# Substitutions in a minibinder directed at a Rodentibacter Sel1 repeat family protein

Target (the Sel1 repeat family protein, possibly a single domain of it): MFGLFNKLFGSEENETKRTQKKIHDIVTSIENERKSKSKSRWDFDDVYRRATEEQEPTYKFLLGQIYYYGDGDIKPDYEKSIYWYTEAALSGDLPAMVHLGCFYREGDCGVEIDIEKAKYWFREAKKGGYNLNKDILEFISN

Starting binder (92 residues): MDPELRFIVSSLEELQEDLRELLEKLMNASDEEVKKLVEGFLKKVKEAFENFIIYLKRNRESPEIVKKAIELYREVREFMIEEIEEILEERN

Folding the sequences together gives this model.
Amino acid sequence: MFGLFNKLFGSEENETKRTQKKIHDIVTSIENERKSKSKSRWDFDDVYRRATEEQEPTYKFLLGQIYYYGDGDIKPDYEKSIYWYTEAALSGDLPAMVHLGCFYREGDCGVEIDIEKAKYWFREAKKGGYNLNKDILEFISN
Amino acid sequence: MDPELRFIVSSLEELQEDLRELLEKLMNASDEEVKKLVEGFLKKVKEAFENFIIYLKRNRESPEIVKKAIELYREVREFMIEEIEEILEERN
């Protein structure tokens, strides 16, 4: 009895830990590359044009990211970041909805905590097909 | 860590528990149900990693980072298929 389950779950547990370590290493690499500020990652004028003149939701989201982290000579500006994430979310950008949900849940990006706004944006992301994790699904189940 | 990356990581980590739940279902599933359950699960694995890769490309992460994510997907999928095949053979 223990032999089959121990063999199967023991192997799964070892592979789970290896997978989690590899995910962590990738995340660390991402964070290290983002901390390098010697060069901009984005063509700001192009992103701005596509967001404003062509109204592309993905580029509205990118403006939100640029103002959240900064990019080259563009300094972080949380008021502009929230504005552009909100414009992206209103245009249907699911990643922007998830960002807003987290910001209002945690009081990040210069906003006050607003649990009902957090739930609203997570529910909109779910309606749009974003795969929310189990923690957030429980959070919005009220 | 940015909120979207945090959710992507959590979704990838949830796949391990999802596999455990699937293997338990397969122990008692009819042959007709096995195909549906396995296909649905592998689709979920693929979609979770596709979201990760899309995220990395959209944020212009280096090609090396994107390659690591693709390799991780292949390794995780192969392992999960092996676990599924092993349980199906053992229940016979």
């Amino acid at each position: 009895m223990f032999g089959l389950f121990n063999k199967l779950f023991g192997s799964e547990e070892n592979e789970t830990k290896r997978t989690q370590k590899k995910i962590h290493d990738i995340v660390t690499s991402i964070e290290n590359e983002r901390k390098s500020k010697s060069k901009s990652r984005w063509d700001f004028d192009d992103v701005y044009r596509r967001a404003t003149e062509e109204q592309e939701p993905t580029y509205k989201f990118l403006l939100g990211q640029i103002y959240y982290y900064g990019d080259g000579d563009i300094k972080p500006d949380y008021e502009k970041s929230i504005y552009w994430y909100t414009e992206a979310a209103l245009s249907g950008d699911l990643p922007a909805m998830v960002h807003l949900g987290c910001f209002y849940r945690e009081g990040d990006c210069g906003v006050e905590i607003d649990i009902e706004k957090a739930k609203y944006w997570f529910r909109e992301a779910k309606k749009g097909g974003y795969n929310l994790n189990k923690d957030i699904l429980e959070f919005i189940s009220n | 860590m940015d909120p979207e990356l945090r959710f992507i990581v959590s979704s990838l980590e949830e796949l391990q528990e999802d596999l455990r739940e699937l293997l338990e279902k397969l122990m008692n599933a009819s042959d007709e149900e096995v195909k549906k359950l396995v296909e649905g699960f592998l689709k979920k694995v693929k979609e979770a990693f596709e979201n990760f890769i899309i995220y990395l490309k959209r944020n212009r992460e280096s090609p090396e980072i994107v390659k690591k994510a693709i390799e991780l997907y292949r390794e995780v999928r192969e392992f999960m298929i092996e676990e599924i095949e092993e349980i199906l053979e053992e229940r016979n």

The site is largely helical. The target's N-terminal stretch, from L4 to R34, lies along the binder's three helices, while the start of binder helix 1 meets a patch that includes target P95, V98, H99 and Y130. The loop between binder helices 2 and 3 sits by target E33, R34, R41 and W42.

All structures and binding outcomes described here come from computation, and none has been measured. Each candidate is made from, and compared with, the working design, meaning the best up to that point. Substitutions always refer to the binder.

## Candidate 1: E90→L

Binder E90, near the end of helix 3, rests against target L4. With leucine in its place, the modelled interaction is essentially unchanged, and E90 stays. The new side chain keeps the same contact, so pairing one leucine with another brings no evident advantage at this edge of the interface.

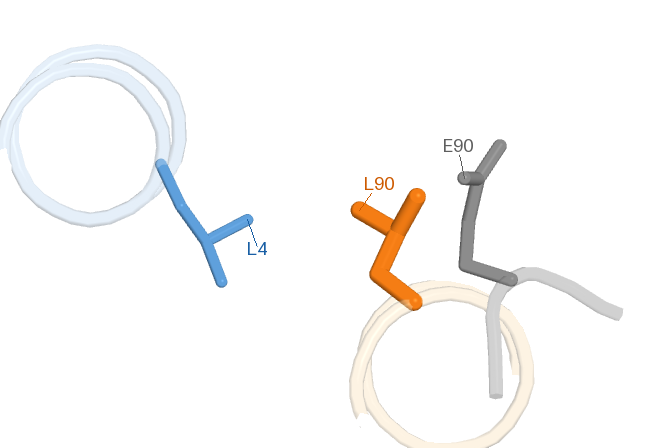
E90→L beside target L4, with the old side chain in gray, the new one in orange and target residues in blue. Only one of the repeated predictions is pictured each time, with dashes for its possible hydrogen bonds; a bond that most other predictions lack is treated as absent in the text.

## Candidate 2: F7→R + V76→A

Binder F7, in helix 1, lies among target V98, Y130, L132, N133 and I136, while binder V76, in helix 3, only grazes target T19. The result is a large predicted loss, and the pair is dropped. The binder can no longer be placed on the target with confidence. Putting a charge into the mostly nonpolar pocket around F7 is the likelier cause, although neither substitution is tested alone.

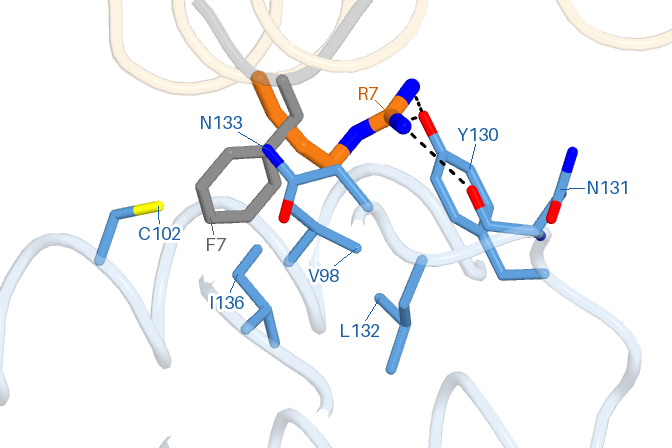
F7→R with target V98, C102, Y130, L132, N133 and I136.

## Candidate 3: A69→G

In helix 3, binder A69 makes only marginal contact with target I26. The calculation is indifferent to the substitution, and alanine is retained. Glycine remains at the fringe of I26, and elsewhere binder R58 loses its contact with target F61. The alanine methyl group appears to add little to the interface.

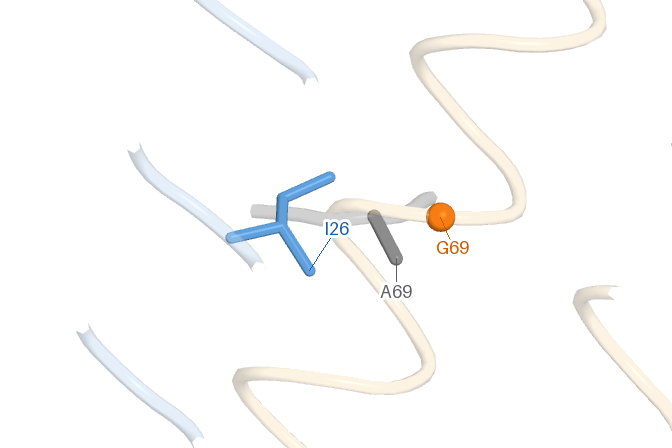
A69→G near target I26.

## Candidate 4: E90→A

This substitution shortens binder E90, the helix 3 neighbor of target L4. Predicted binding holds level, and the working design is unchanged. Alanine still reaches L4. Since glutamate, leucine and alanine fare alike, neither charge nor length seems to matter much here.

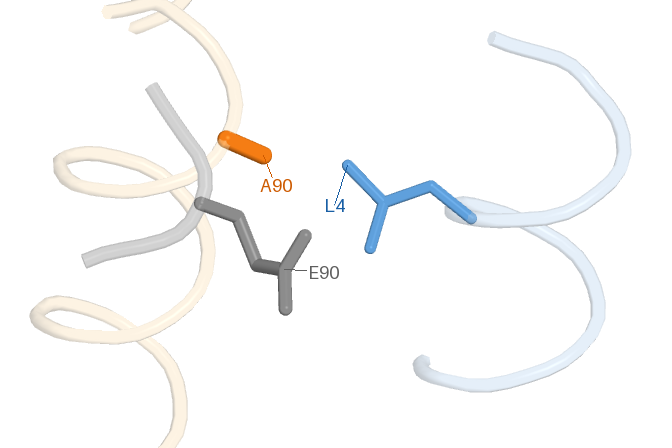
E90→A next to target L4.

## Candidate 5: R60→V

Binder R60 belongs to the loop after helix 2 and leans on target W42. With valine there, the modelled interaction gets weaker, and the candidate is set aside.

V60 leaves W42, touches target I30 and forms a backbone hydrogen bond to target R41. Its neighbors shift: binder E61 loses its contact with I30 and its salt bridge to target R34, and both E61 and binder S62 now bond to target E33 through the backbone. A β-branched residue may force the loop into a less suitable shape.

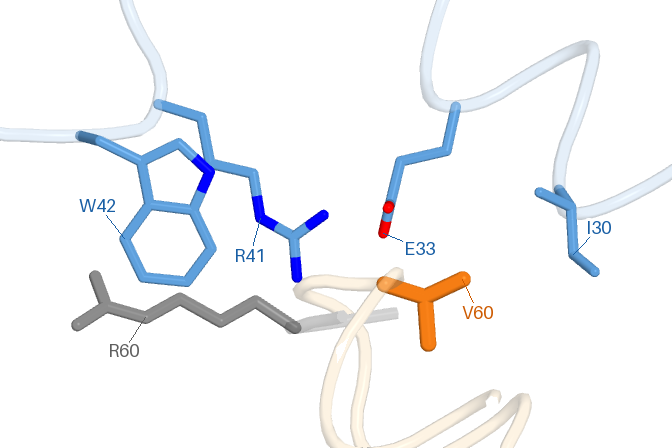
R60→V with target I30, E33, R41 and W42.

## Candidate 6: N51→Q

Binder N51, on helix 2, just brushes target N131. Lengthening it to glutamine is predicted to improve binding, and Q51 enters the working design. The new side chain lies against target Y130 and N131, hydrogen bonding to Y130 and to the backbone of N131. Binder E4 also gains contact with Y130. The extra methylene probably brings the same amide group within reach of partners in this target loop.

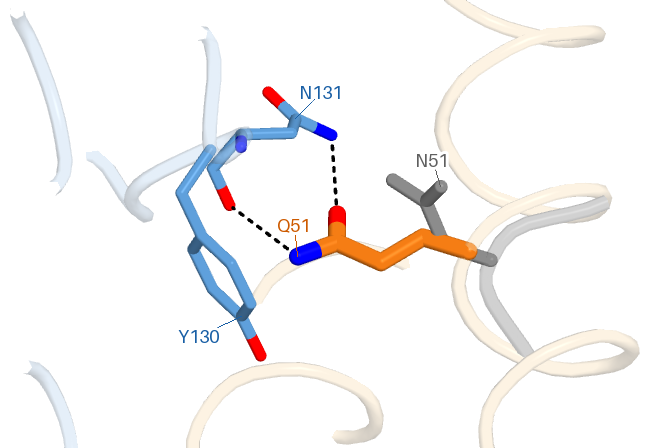
N51→Q with target Y130 and N131.

## Candidate 7: R60→G

Here binder R60, the loop residue against target W42, loses its side chain altogether. The calculation favors the change, and G60 is carried forward. Glycine gives up W42 and makes a backbone hydrogen bond to target R41. Valine made that bond too, so the bond alone cannot explain the difference. Glycine's conformational freedom may let the loop form it without displacing the neighboring residues.

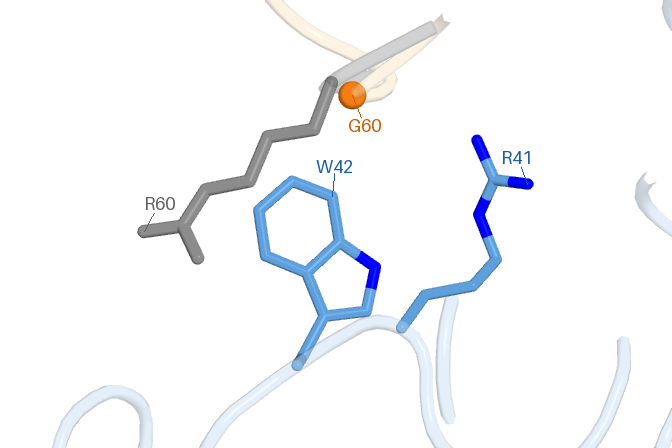
R60→G with target R41 and W42.

## Candidate 8: I8→L + I87→V

Binder I8, in helix 1, is at the margin of target Y130, and binder I87, in helix 3, contacts target L4 and L8. Together the substitutions give no clear predicted gain or loss, and neither is kept.

The leucine stays peripheral, and the shorter valine reaches only target L8. Binder D2 gains contacts with target Q65, Y68 and Y69, while binder L5 parts from target V27, and binder F7 from target V98 and C102. These shifts may offset one another.

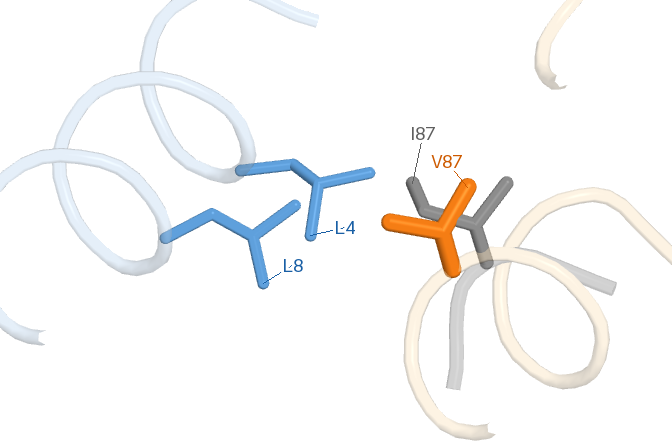
I87→V with target L4 and L8.

## Candidate 9: Y55→K

Binder Y55, in helix 2, hydrogen bonds to target R34. Lysine at this position is predicted to impair binding, so tyrosine stays. K55 bonds to target H99 instead, and the contacts of binder L5 with target V27 and binder L56 with target I30 disappear. A positive side chain is a poor partner for R34, and the ring may also have supported the nearby nonpolar packing.

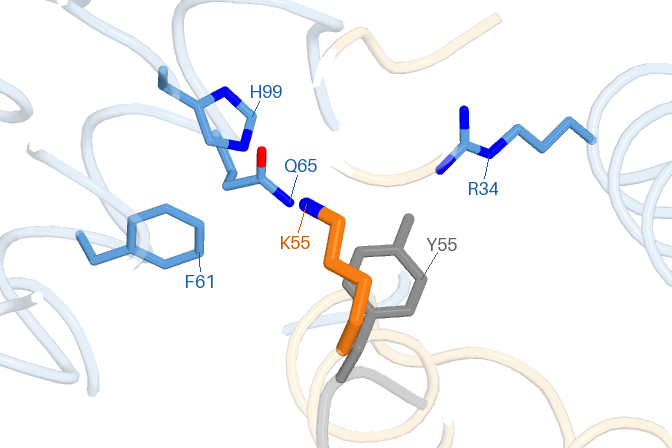
Y55→K with target R34, F61, Q65 and H99.

## Candidate 10: E4→Y

Early in helix 1, binder E4 touches target P95, H99 and Y130 and hydrogen bonds to Y130. The tyrosine variant is about even in the calculation and is not adopted. It keeps the hydrogen bond and sits against target P95, V98 and H99. Binder P3 trades target H99 for F103 and D108, and binder F7 loses target F122. The ring seems to fit, but with rearrangements that leave no net benefit.

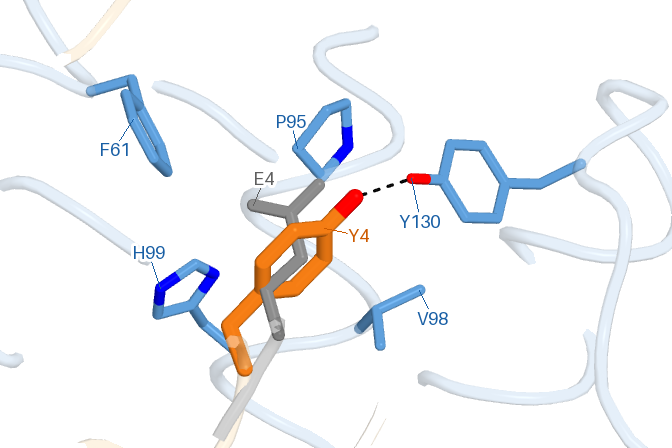
E4→Y with target F61, P95, V98, H99 and Y130.

## Candidate 11: R58→Y

Binder R58, late in helix 2, forms a salt bridge with target D93 and lies against target P95. The substitution is disfavored by the calculation, and arginine is retained. Tyrosine hydrogen bonds to target T58 and D93 and contacts target T58, F61 and P95, while binder M1 and L5 gain contacts with target V27 and I30, respectively. This broader packing apparently does not replace the charge pairing with D93.

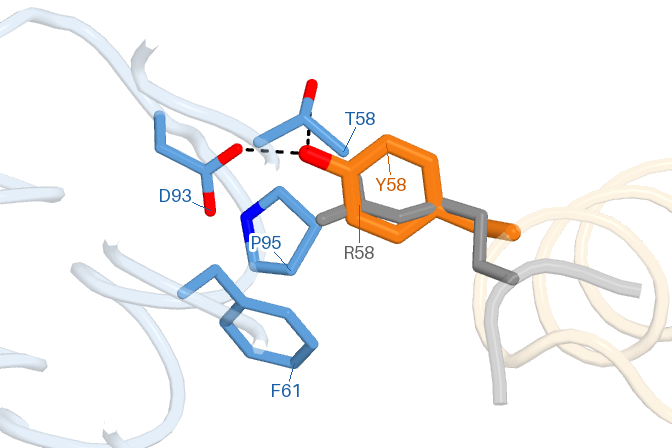
R58→Y with target T58, F61, D93 and P95.

## Candidate 12: E4→L + E83→F

Binder E4 adjoins target P95, H99 and Y130, bonding to the last, while binder E83, in helix 3, scarcely reaches target L8 and S11. The modelled interaction gets stronger, and both substitutions join the working design.

The leucine settles among target F61, P95, V98 and H99, and the phenylalanine covers target L8, S11 and E12. Binder D2 gains contacts with target Q65, Y68 and Y69, while the hydrogen bonds from binder position 4 to target Y130 and from binder S10 to target N133 are lost. Exchanging carboxylates for nonpolar groups plausibly improves burial, but the gain cannot be assigned to either substitution alone.

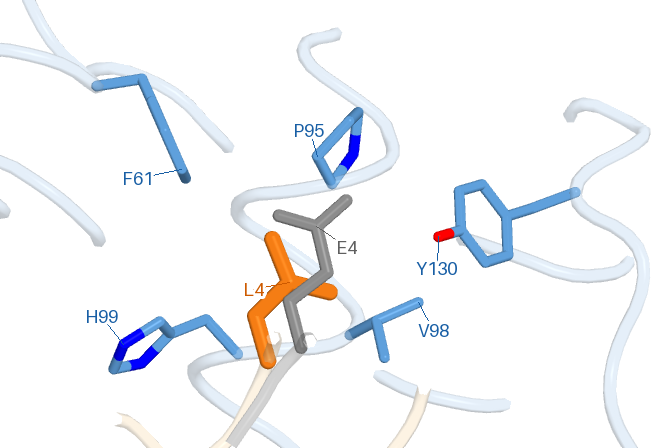
E4→L with target F61, P95, V98, H99 and Y130.

## Candidate 13: E75→D

Binder E75, in helix 3, is salt bridged to target K22. Shortening it has no appreciable effect on predicted binding, and glutamate remains. Aspartate preserves the bridge, with scattered changes elsewhere that include loss of the hydrogen bond from binder Y55 to target Q65. The flexible lysine can presumably meet an acid of either length.

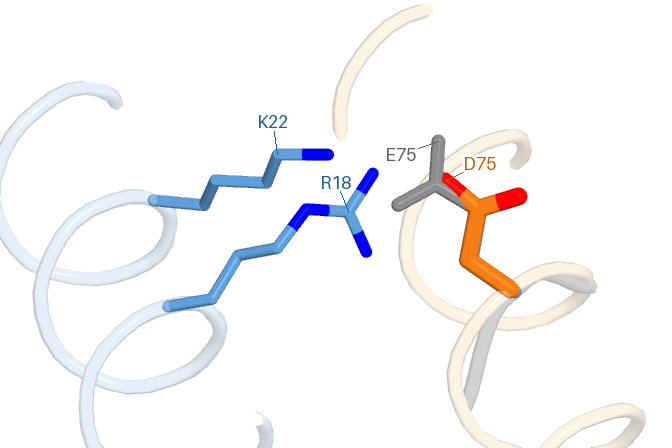
E75→D with target R18 and K22.

## Candidate 14: F52→L

In helix 2, binder F52 presses against target I26. Leucine is strongly disfavored by the calculation and is rejected. No reliable binding arrangement emerges for this candidate. The I26 contact alone hardly explains so large an effect from a swap between nonpolar residues, and the ring may also brace the binder's own helices.

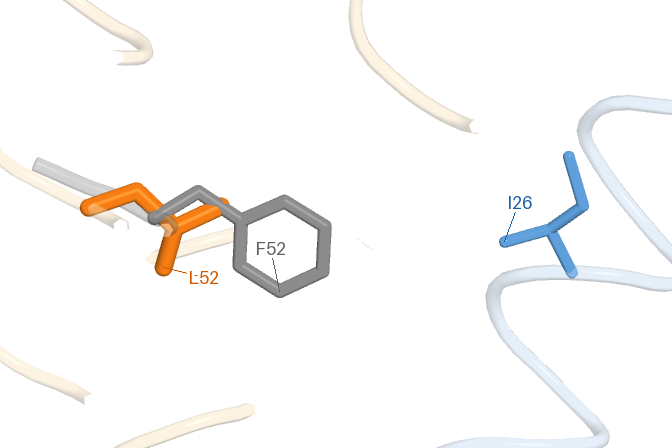
F52→L beside target I26.

## Candidate 15: E90→L

Leucine again replaces binder E90, which still contacts target L4, now in a working design that has changed elsewhere. The modelled interaction is neither stronger nor weaker to any clear degree, and E90 is kept. As before, leucine simply inherits the contact, consistent with a tolerant, peripheral position.

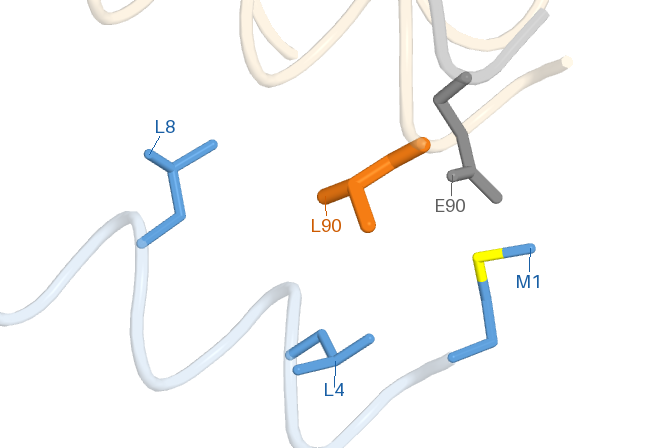
E90→L with target M1, L4 and L8.

## Candidate 16: E61→F

Binder E61, in the loop after helix 2, touches target I30 and forms salt bridges with target R34 and R41, but also lies close to the like charge of target E33. Phenylalanine yields a predicted gain and is carried forward.

The ring lies against all of these residues, and binder S62 adds a backbone hydrogen bond to E33. Relief of the repulsion, together with packing against I30 and the long arginine side chains, probably outweighs the lost salt bridges.

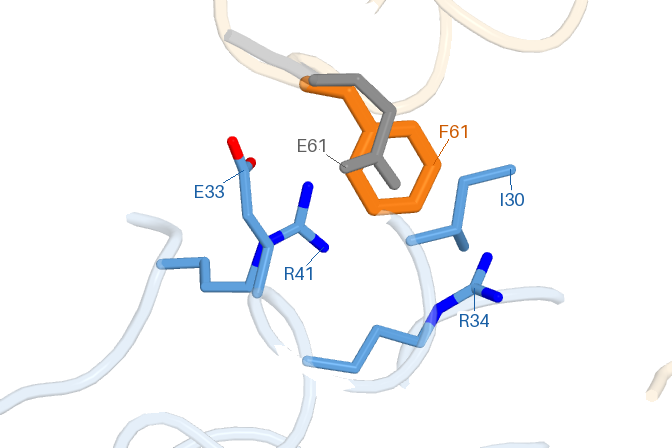
E61→F with target I30, E33, R34 and R41.

## Candidate 17: F79→T

Binder F79, in helix 3, rests on target E15. Predicted binding is much the same with threonine, and the working design keeps F79. The smaller residue maintains the E15 contact, while binder M27 loses touch with target M1. An aromatic ring appears unnecessary against this polar stretch.

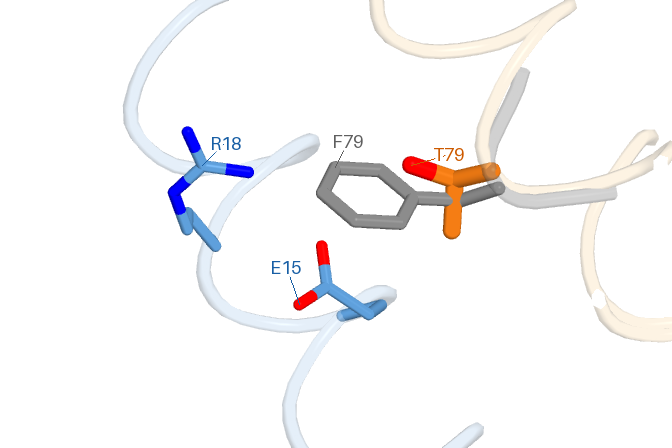
F79→T with target E15 and R18.

## The resulting design

The best design overall is candidate 16, which carries E4→L + N51→Q + R60→G + E61→F + E83→F. Its interface is modelled with confidence and represents a large predicted gain over the starting binder.

Final binder: MDPLLRFIVSSLEELQEDLRELLEKLMNASDEEVKKLVEGFLKKVKEAFEQFIIYLKRNGFSPEIVKKAIELYREVREFMIEFIEEILEERN

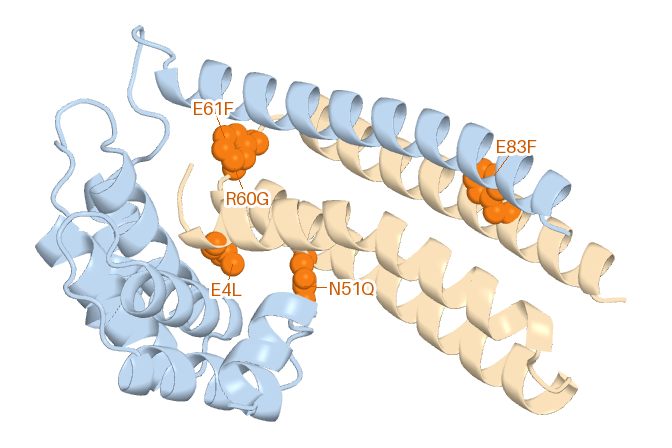
The whole final complex, with the target in pale blue, the binder in pale orange and side chains that differ from the start as orange spheres.

## What the predictions favor for this target

The predictions favor aromatic and nonpolar side chains at the main packing sites: binder F52 against target I26, binder F61 across target I30, E33, R34 and R41, and probably binder F7 in the pocket around target V98, L132 and I136. Leucine at binder position 4, by target P95 and V98, and phenylalanine at 83, by target L8, are favored as a pair.

Polar positions call for suitable reach and charge. The calculation prefers glutamine at binder position 51 for target Y130 and N131, tyrosine at 55 for target R34, and arginine at 58 for target D93. Either acid at 75 serves target K22. In the binder loop, glycine at 60 is preferred to arginine or valine.

The changes to avoid, by these predictions, are leucine at binder position 52, lysine at 55, tyrosine at 58, valine at 60 and, most likely, arginine at 7. An acid at 61, close to target E33, is also less favorable than the ring. Binder positions 69, 79 and 90 tolerate the substitutions tried but offer no predicted gain from them.